# A Minibinder Against a Head Decoration Protein

The target, a head decoration protein from a Gammaproteobacteria bacterium: MEIQMADNIDGPEITLYASGDLSSYQFHGITMDTSGYAKLADDADDPVEAPIGALQNKPSAAGQPAVVRISGVAKVMGGATVAPGIAVTIDGDGHFIAATANDWVWGVTLETMVSGSVTKILLGAGQGGAYTAPS

The 66-residue starting binder: GLSEEEAREIILSNNFKFLQRIVSGEDPKYKGVDPEKVFKKQEQVFKILGLPKEMFEKMKEIIKSQ

The predicted pose of the binder on its target:
Amino acid sequence: MEIQMADNIDGPEITLYASGDLSSYQFHGITMDTSGYAKLADDADDPVEAPIGALQNKPSAAGQPAVVRISGVAKVMGGATVAPGIAVTIDGDGHFIAATANDWVWGVTLETMVSGSVTKILLGAGQGGAYTAPS
Amino acid sequence: GLSEEEAREIILSNNFKFLQRIVSGEDPKYKGVDPEKVFKKQEQVFKILGLPKEMFEKMKEIIKSQ
Repeated sequence: MEIQMADNIDGPEITLYASGDLSSYQFHGITMDTSGYAKLADDADDPVEAPIGALQNKPSAAGQPAVVRISGVAKVMGGATVAPGIAVTIDGDGHFIAATANDWVWGVTLETMVSGSVTKILLGAGQGGAYTAPS
Repeated sequence: GLSEEEAREIILSNNFKFLQRIVSGEDPKYKGVDPEKVFKKQEQVFKILGLPKEMFEKMKEIIKSQ
């Protein structure tokens, strides 16, 4: 069979098991619980709430597939007004907001973000731990 | 307007510095944090992203040596 499981226009997606009902959180920030199940990211400065990506579907119960975009240009749910070119993180509800110094950075805005609207960002949240600082 | 490379640099450098702050033991906010639990999570992230295990191990070594 030559058909791909997923067509990624702007980057790869992965499938995790949902940790619970995520049907209200399409395009919200996703992290993994201790078992590796997808959960809503809701604490930008939690050391173990590592950014994974943005939810693409609406799983309605634990164990259902959660499709998560992990890199590239991605649609995300805005939580504040944010200018283009600004590093973003998540708020307490998994919406995207401007990042501060003690936040995991999930991406960078590509257009003006508006609270409650789906916006495009360059997503790269999981890659943050791969950086080797130049010296 | 940022280039894609500039945007990626912003993401990567900020998260590396945050990781350093978390595991260094020097920031009171994170002083009770077990660095190995954080590194275990980061290893899972590298695996999900398809990044080389050697790259994760090198990153971990750099942070622990500081």

The binder's first helix lay along target residues 102–108 and 122–131. A loop reached target Asp45 and Pro47, the second helix met target Met32, Ile52 and Gly129, and the third touched target Ala130. All structures and outcomes here were computed, with each design judged at its predicted interface, and none was measured.

Each trial altered the current lead, initially the starting binder. Substituted residues always belonged to the binder.

## The first and second helices

Trial 1 put tyrosine in place of Asn15, which touched target Trp104 and hydrogen-bonded to the backbone of target Val105 from the first helix. This produced essentially unaltered predicted binding and was not kept. The tyrosine lost the bond but met target Trp104, Gln127 and Gly128, so new packing may have compensated.

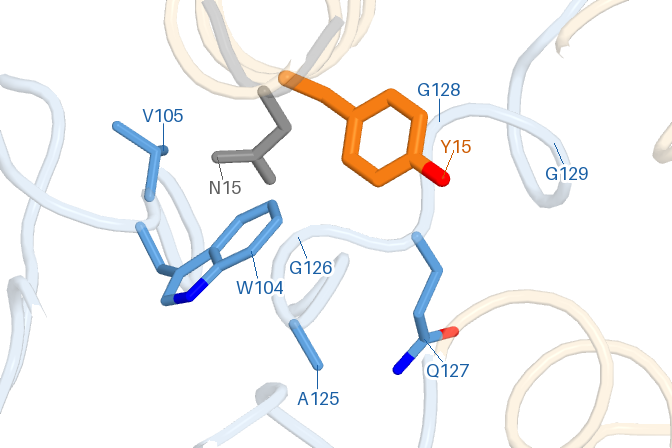
Tyrosine (orange) in place of Asn15 (gray), with target residues including Trp104, Val105 and Gln127 (blue). The close-ups each come from a single predicted structure, whose polar contacts are dashed; the text counts only contacts that most of the models share.

Trial 2 combined isoleucine in place of Glu9, leucine in place of Lys41 and asparagine in place of Phe46. Glu9 had hydrogen-bonded to target Tyr131; on the second helix, Lys41 had bonded to the target's Met32 backbone and Phe46 had touched target Gly129. Afterward, the binder showed a large loss in predicted affinity. It could not be placed reliably, and no single substitution could be blamed.

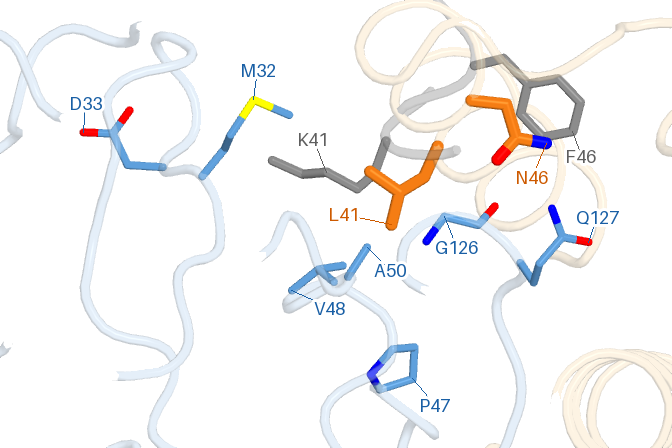
Leucine in place of Lys41 and asparagine in place of Phe46, near target Met32, Val48 and Gly126.

Trial 3 put aspartate in place of Phe46, the ring against target Gly129. In the prediction, this mutant looked like a step backward. No dependable pose emerged, perhaps because a short, charged side chain suited that packing site poorly.

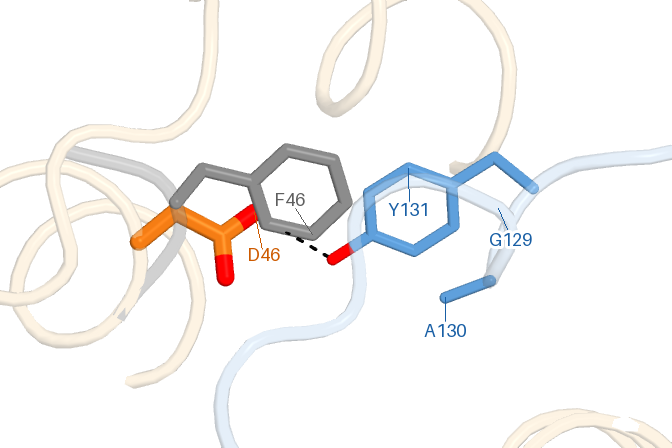
Aspartate in place of Phe46, near target Gly129, Ala130 and Tyr131.

Trial 4 put tyrosine in place of Leu12, which rested on target Gly128 and Tyr131. Predicted affinity increased, and this variant became the current lead. The tyrosine met target Gln127 and Tyr131, while binder Leu19 gained contact with target Trp104. A broad ring with a polar tip plausibly suited these amide and aromatic neighbours.

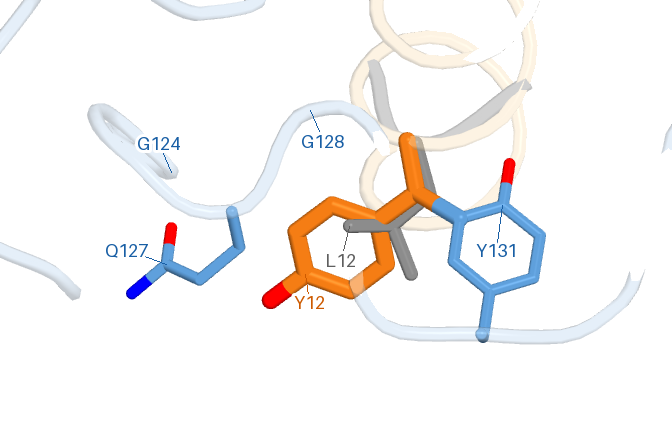
Tyrosine in place of Leu12, near target Gln127, Gly128 and Tyr131.

Trial 5 combined isoleucine in place of Asn15, tyrosine in place of Val33 and leucine in place of Met55. The originals had, respectively, bonded to target Val105, touched target Pro47 from the loop and grazed target Ala130 from the third helix. With these in place, the binder was predicted to fall far short of the current lead. Its pose was too uncertain to reveal why.

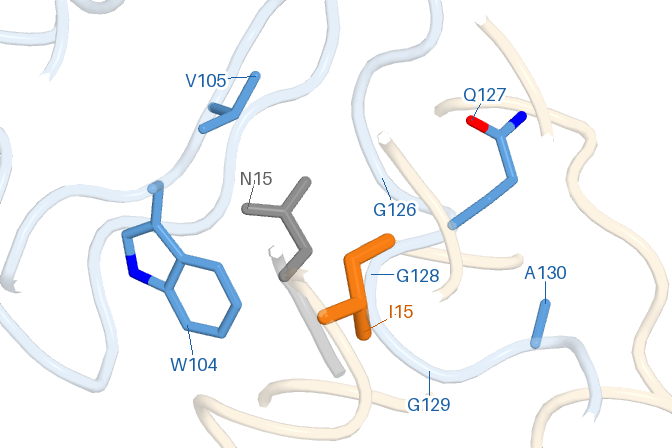
Isoleucine in place of Asn15, overlaid on the earlier pose, near target Trp104 and Val105.

Trial 6 put glutamine in place of Ser13, a first-helix residue by then without a steady partner. In predicted binding, the advantage went to the current lead. The glutamine only brushed target Thr132, which did not explain the loss.

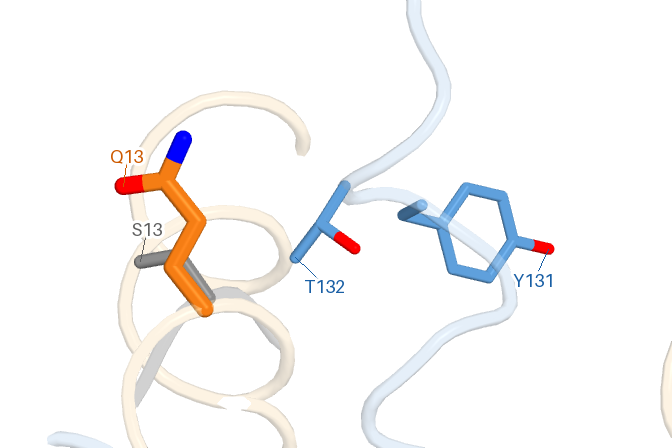
Glutamine in place of Ser13, near target Tyr131 and Thr132.

Trial 7 put leucine in place of Phe46, which now lay against target Ala130. The result was weaker predicted binding. Leucine touched target Tyr131 instead. Together with the aspartate result, this suggested that the position needed the ring's size or shape as well as its hydrophobicity.

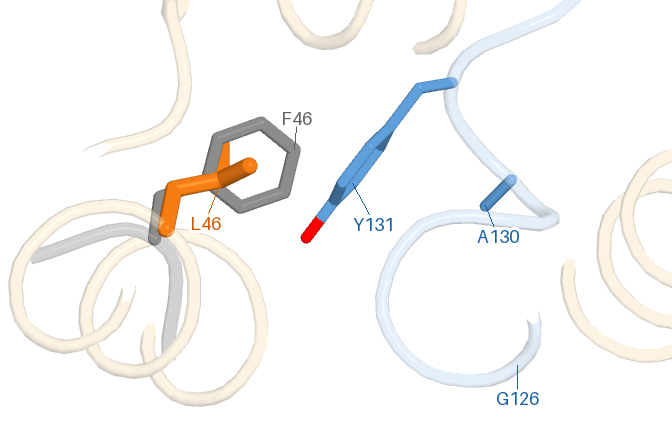
Leucine in place of Phe46, near target Gly126, Ala130 and Tyr131.

Trial 8 isolated isoleucine in place of Asn15, the partner of target Trp104 and Val105. The binder showed a large loss in predicted affinity and no reliable pose, so this substitution could have sufficed for trial 5's result. Since tyrosine had given up the hydrogen bond harmlessly, isoleucine's branching close to the backbone was the likelier problem.

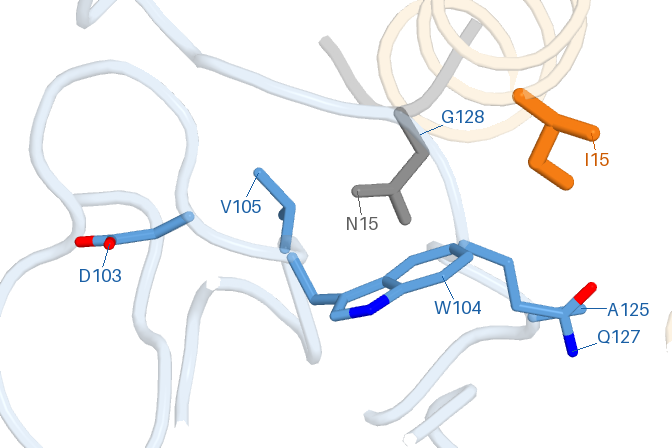
Isoleucine in place of Asn15, near target Trp104, Val105 and Gln127.

Trial 9 combined phenylalanine in place of Asn15, tryptophan in place of Tyr30 and arginine in place of Gln66. Asn15 had bonded to target Val105, Tyr30 had touched target Pro47, and terminal Gln66 had lacked a steady partner. The modelled mutant looked like a long step backward. The binder shifted: its Phe15 lay along target residues 127–129, with a backbone hydrogen bond to Gly128, its Trp30 touched target Pro47 and Ala130, and its Arg66 stayed free. Binder Ile11 and Asn14 left target Val105, a possibly costly move that could not be traced to one substitution.

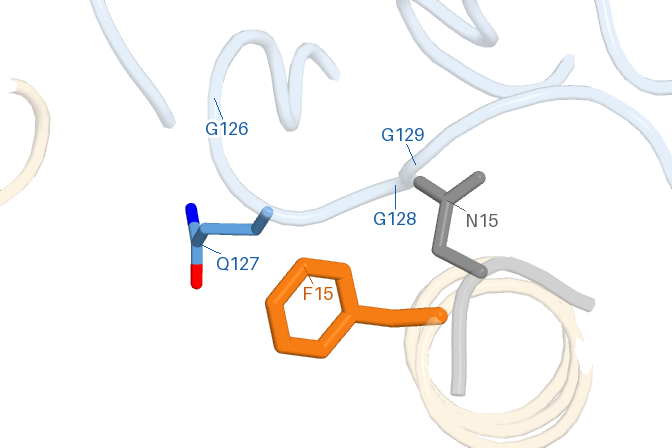
Phenylalanine in place of Asn15, with the old binder overlaid on the new pose, near target residues 126–129.

Trial 10 put tryptophan in place of Lys37, which grazed target Val48 from the second helix. With it, the binder greatly underperformed the current lead in the prediction. No trustworthy pose emerged; the bulky, rigid ring may not have fitted at this edge.

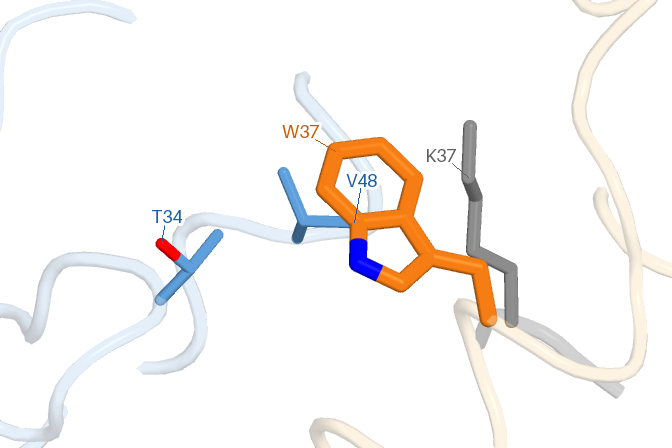
Tryptophan in place of Lys37, near target Thr34 and Val48.

Trial 11 combined glycine in place of Ile11, glutamine in place of Tyr12 and phenylalanine in place of Ile22. Ile11 had nestled among target Val105, Gly107, Val108 and Gly124, Tyr12 against target Gln127 and Tyr131, and Ile22 against target Pro47 and Trp104. Computed binding strongly favored the current lead, and the variant had no clear placement. Glycine removes packing and destabilizes helices, a plausible cause that was never isolated.

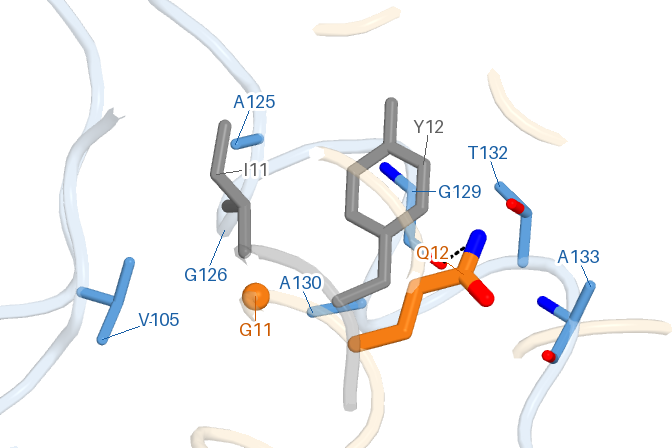
Glycine in place of Ile11 and glutamine in place of Tyr12, near target Val105, Gly126 and Ala130.

## Around the target's loops

Trial 12 put glutamine in place of Leu51, a loop residue touching target Gln127. Predicted binding was about the same, and the current lead stayed. Glutamine kept that contact, suggesting that it did not require a hydrophobic side chain.

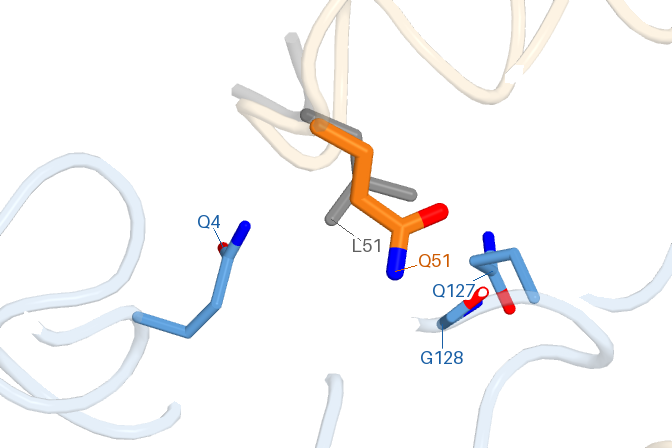
Glutamine in place of Leu51, near target Gln4, Gln127 and Gly128.

Trial 13 put histidine in place of Asn14, which touched target Val105 from the first helix. The binder showed a gain in predicted affinity and became the current lead. Histidine retained that contact, reached target Ala101 and hydrogen-bonded to the backbone of target Asp103. Its ring probably helped by offering both packing surface and a polar partner to this loop.

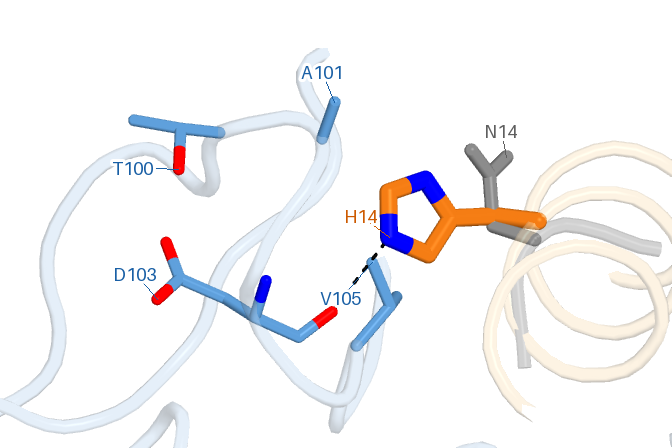
Histidine in place of Asn14, near target Ala101, Asp103 and Val105.

Trial 14 put arginine in place of Lys29, a loop residue salt-bridged to target Asp45. This mutant looked like a wash in the prediction and was set aside. Arginine hydrogen-bonded to target Asn102 instead, apparently an even exchange of polar contacts.

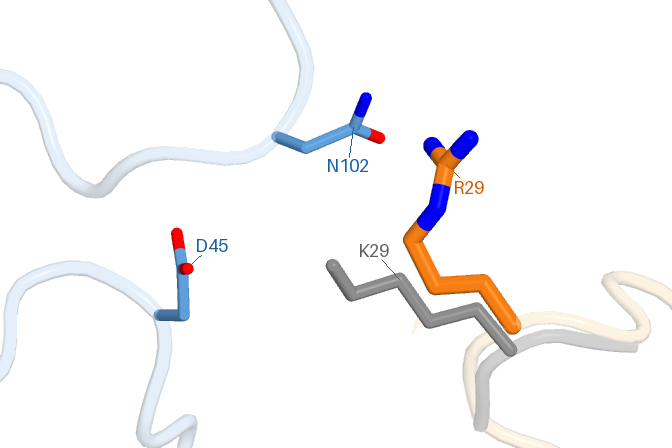
Arginine in place of Lys29, near target Asp45 and Asn102.

Trial 15 put glutamate in place of Tyr30, which leaned on target Pro47. Predicted affinity roughly matched that of the current lead, which was retained. Glutamate found no lasting partner, but binder Lys29 gained a salt bridge to target Asp103, possibly offsetting the lost packing.

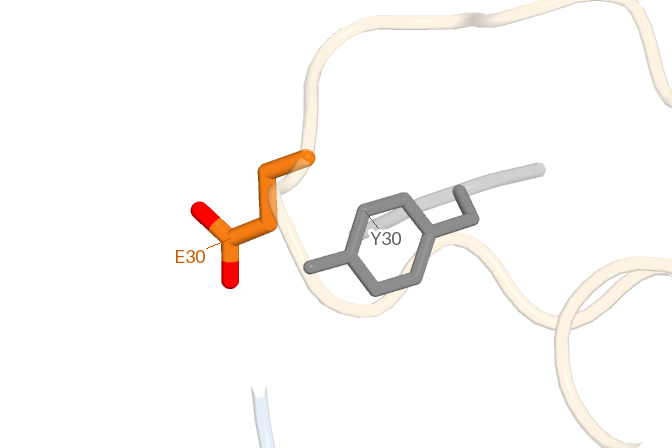
Glutamate in place of Tyr30, with the old binder overlaid on the new pose.

Trial 16 put leucine in place of Lys37, which lightly touched target Val48. With it, the binder was predicted to match the current lead and did not replace it. Leucine settled against the valine, so the earlier trouble with tryptophan probably reflected bulk more than lost charge.

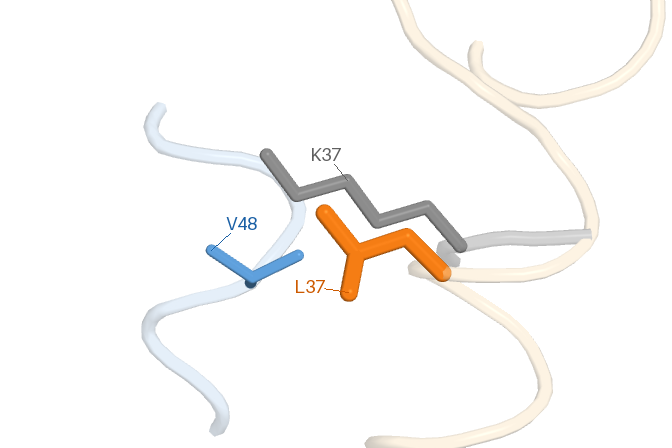
Leucine in place of Lys37, near target Val48.

Trial 17 combined leucine in place of Phe18, arginine in place of Lys29 and glutamate in place of Gln42. Phe18 had covered target residues 102–104, Lys29 had paired with target Asp45, and Gln42 had skimmed target Ala50, Trp104 and Tyr131. In predicted binding, the advantage went to the variant, which became the current lead. Leucine kept the ring's partners, arginine touched target Asn102, and glutamate grazed target Trp104 and Gly129. Arginine alone had tied, so the gain presumably came from the other substitutions or the combination; the contacts did not settle which.

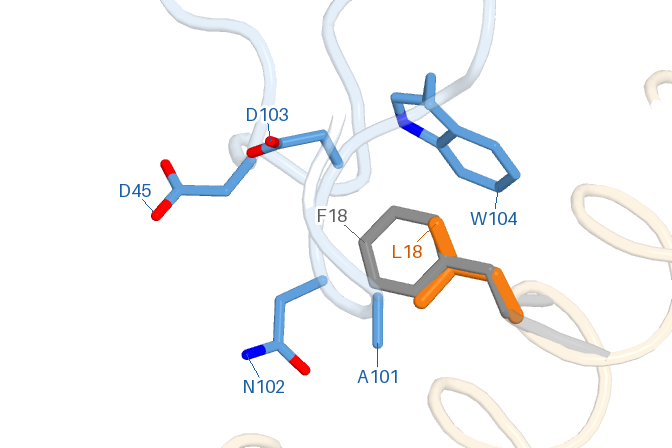
Leucine in place of Phe18, near target Asn102, Asp103 and Trp104.

## Against the target's strands

Trial 18 put asparagine in place of Ala7, which sat against target Val108 early in the first helix. This produced far weaker predicted binding. Asparagine kept that contact and bonded to the backbone of target Leu122, but the pose shifted, parting binder Ile10 from target Val108 and binder Ile22 from target Trp104. Accommodating the larger, polar side chain probably cost more than the new bond returned.

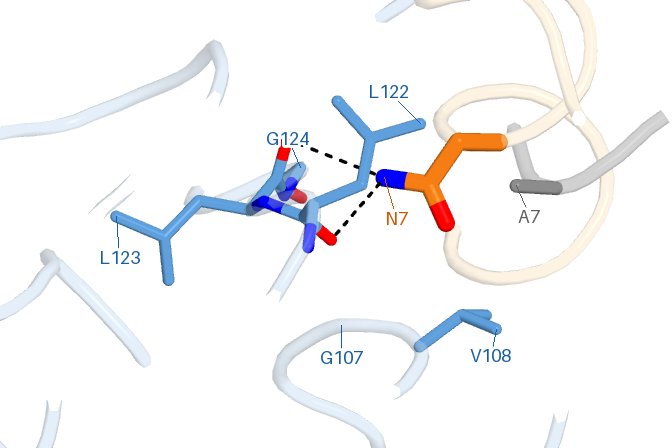
Asparagine in place of Ala7, near target Val108 and Leu122.

## The whole interface

The best design came from trial 17. It carried Tyr12, His14, Leu18, Arg29 and Glu42, had a confidently modelled interface, and was predicted to bind far better than the start.

Its sequence: GLSEEEAREIIYSHNFKLLQRIVSGEDPRYKGVDPEKVFKKEEQVFKILGLPKEMFEKMKEIIKSQ

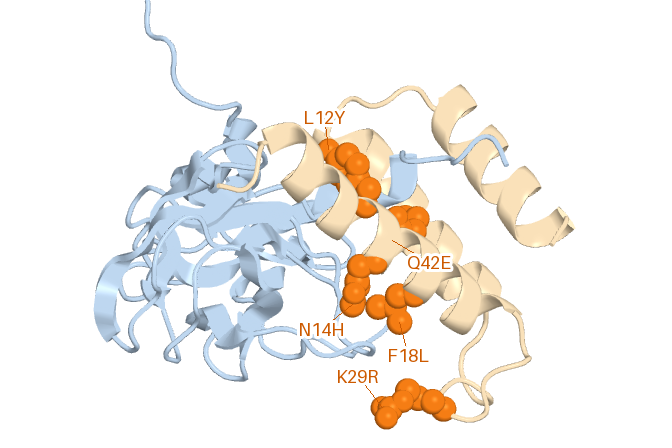
The final complex, with the target pale blue, the binder pale orange and side chains that differ from the start as orange spheres.

The predictions favored a first helix with small Ala7 and hydrophobic Ile11 against target Val108, aromatic Tyr12 beside target Gln127 and Tyr131, and a polar ring, His14, reaching the target's Asp103 backbone. Binder position 15 accepted asparagine or tyrosine, and leucine served at 18. On the second helix, Phe46 was preferred to leucine or aspartate. Binder Val45, Ile48 and Leu49 covered the target's hydrophobic Met32, Ile52 and Ile70, although they were never varied.

Binder positions 29, 30 and 51 each tolerated a polar substitution without gain. The predictions disfavored asparagine at 7, glutamine at 13, isoleucine at 15 and tryptophan at 37. Overall, they favored side chains that extended the existing fit over those that made new contacts while displacing the binder.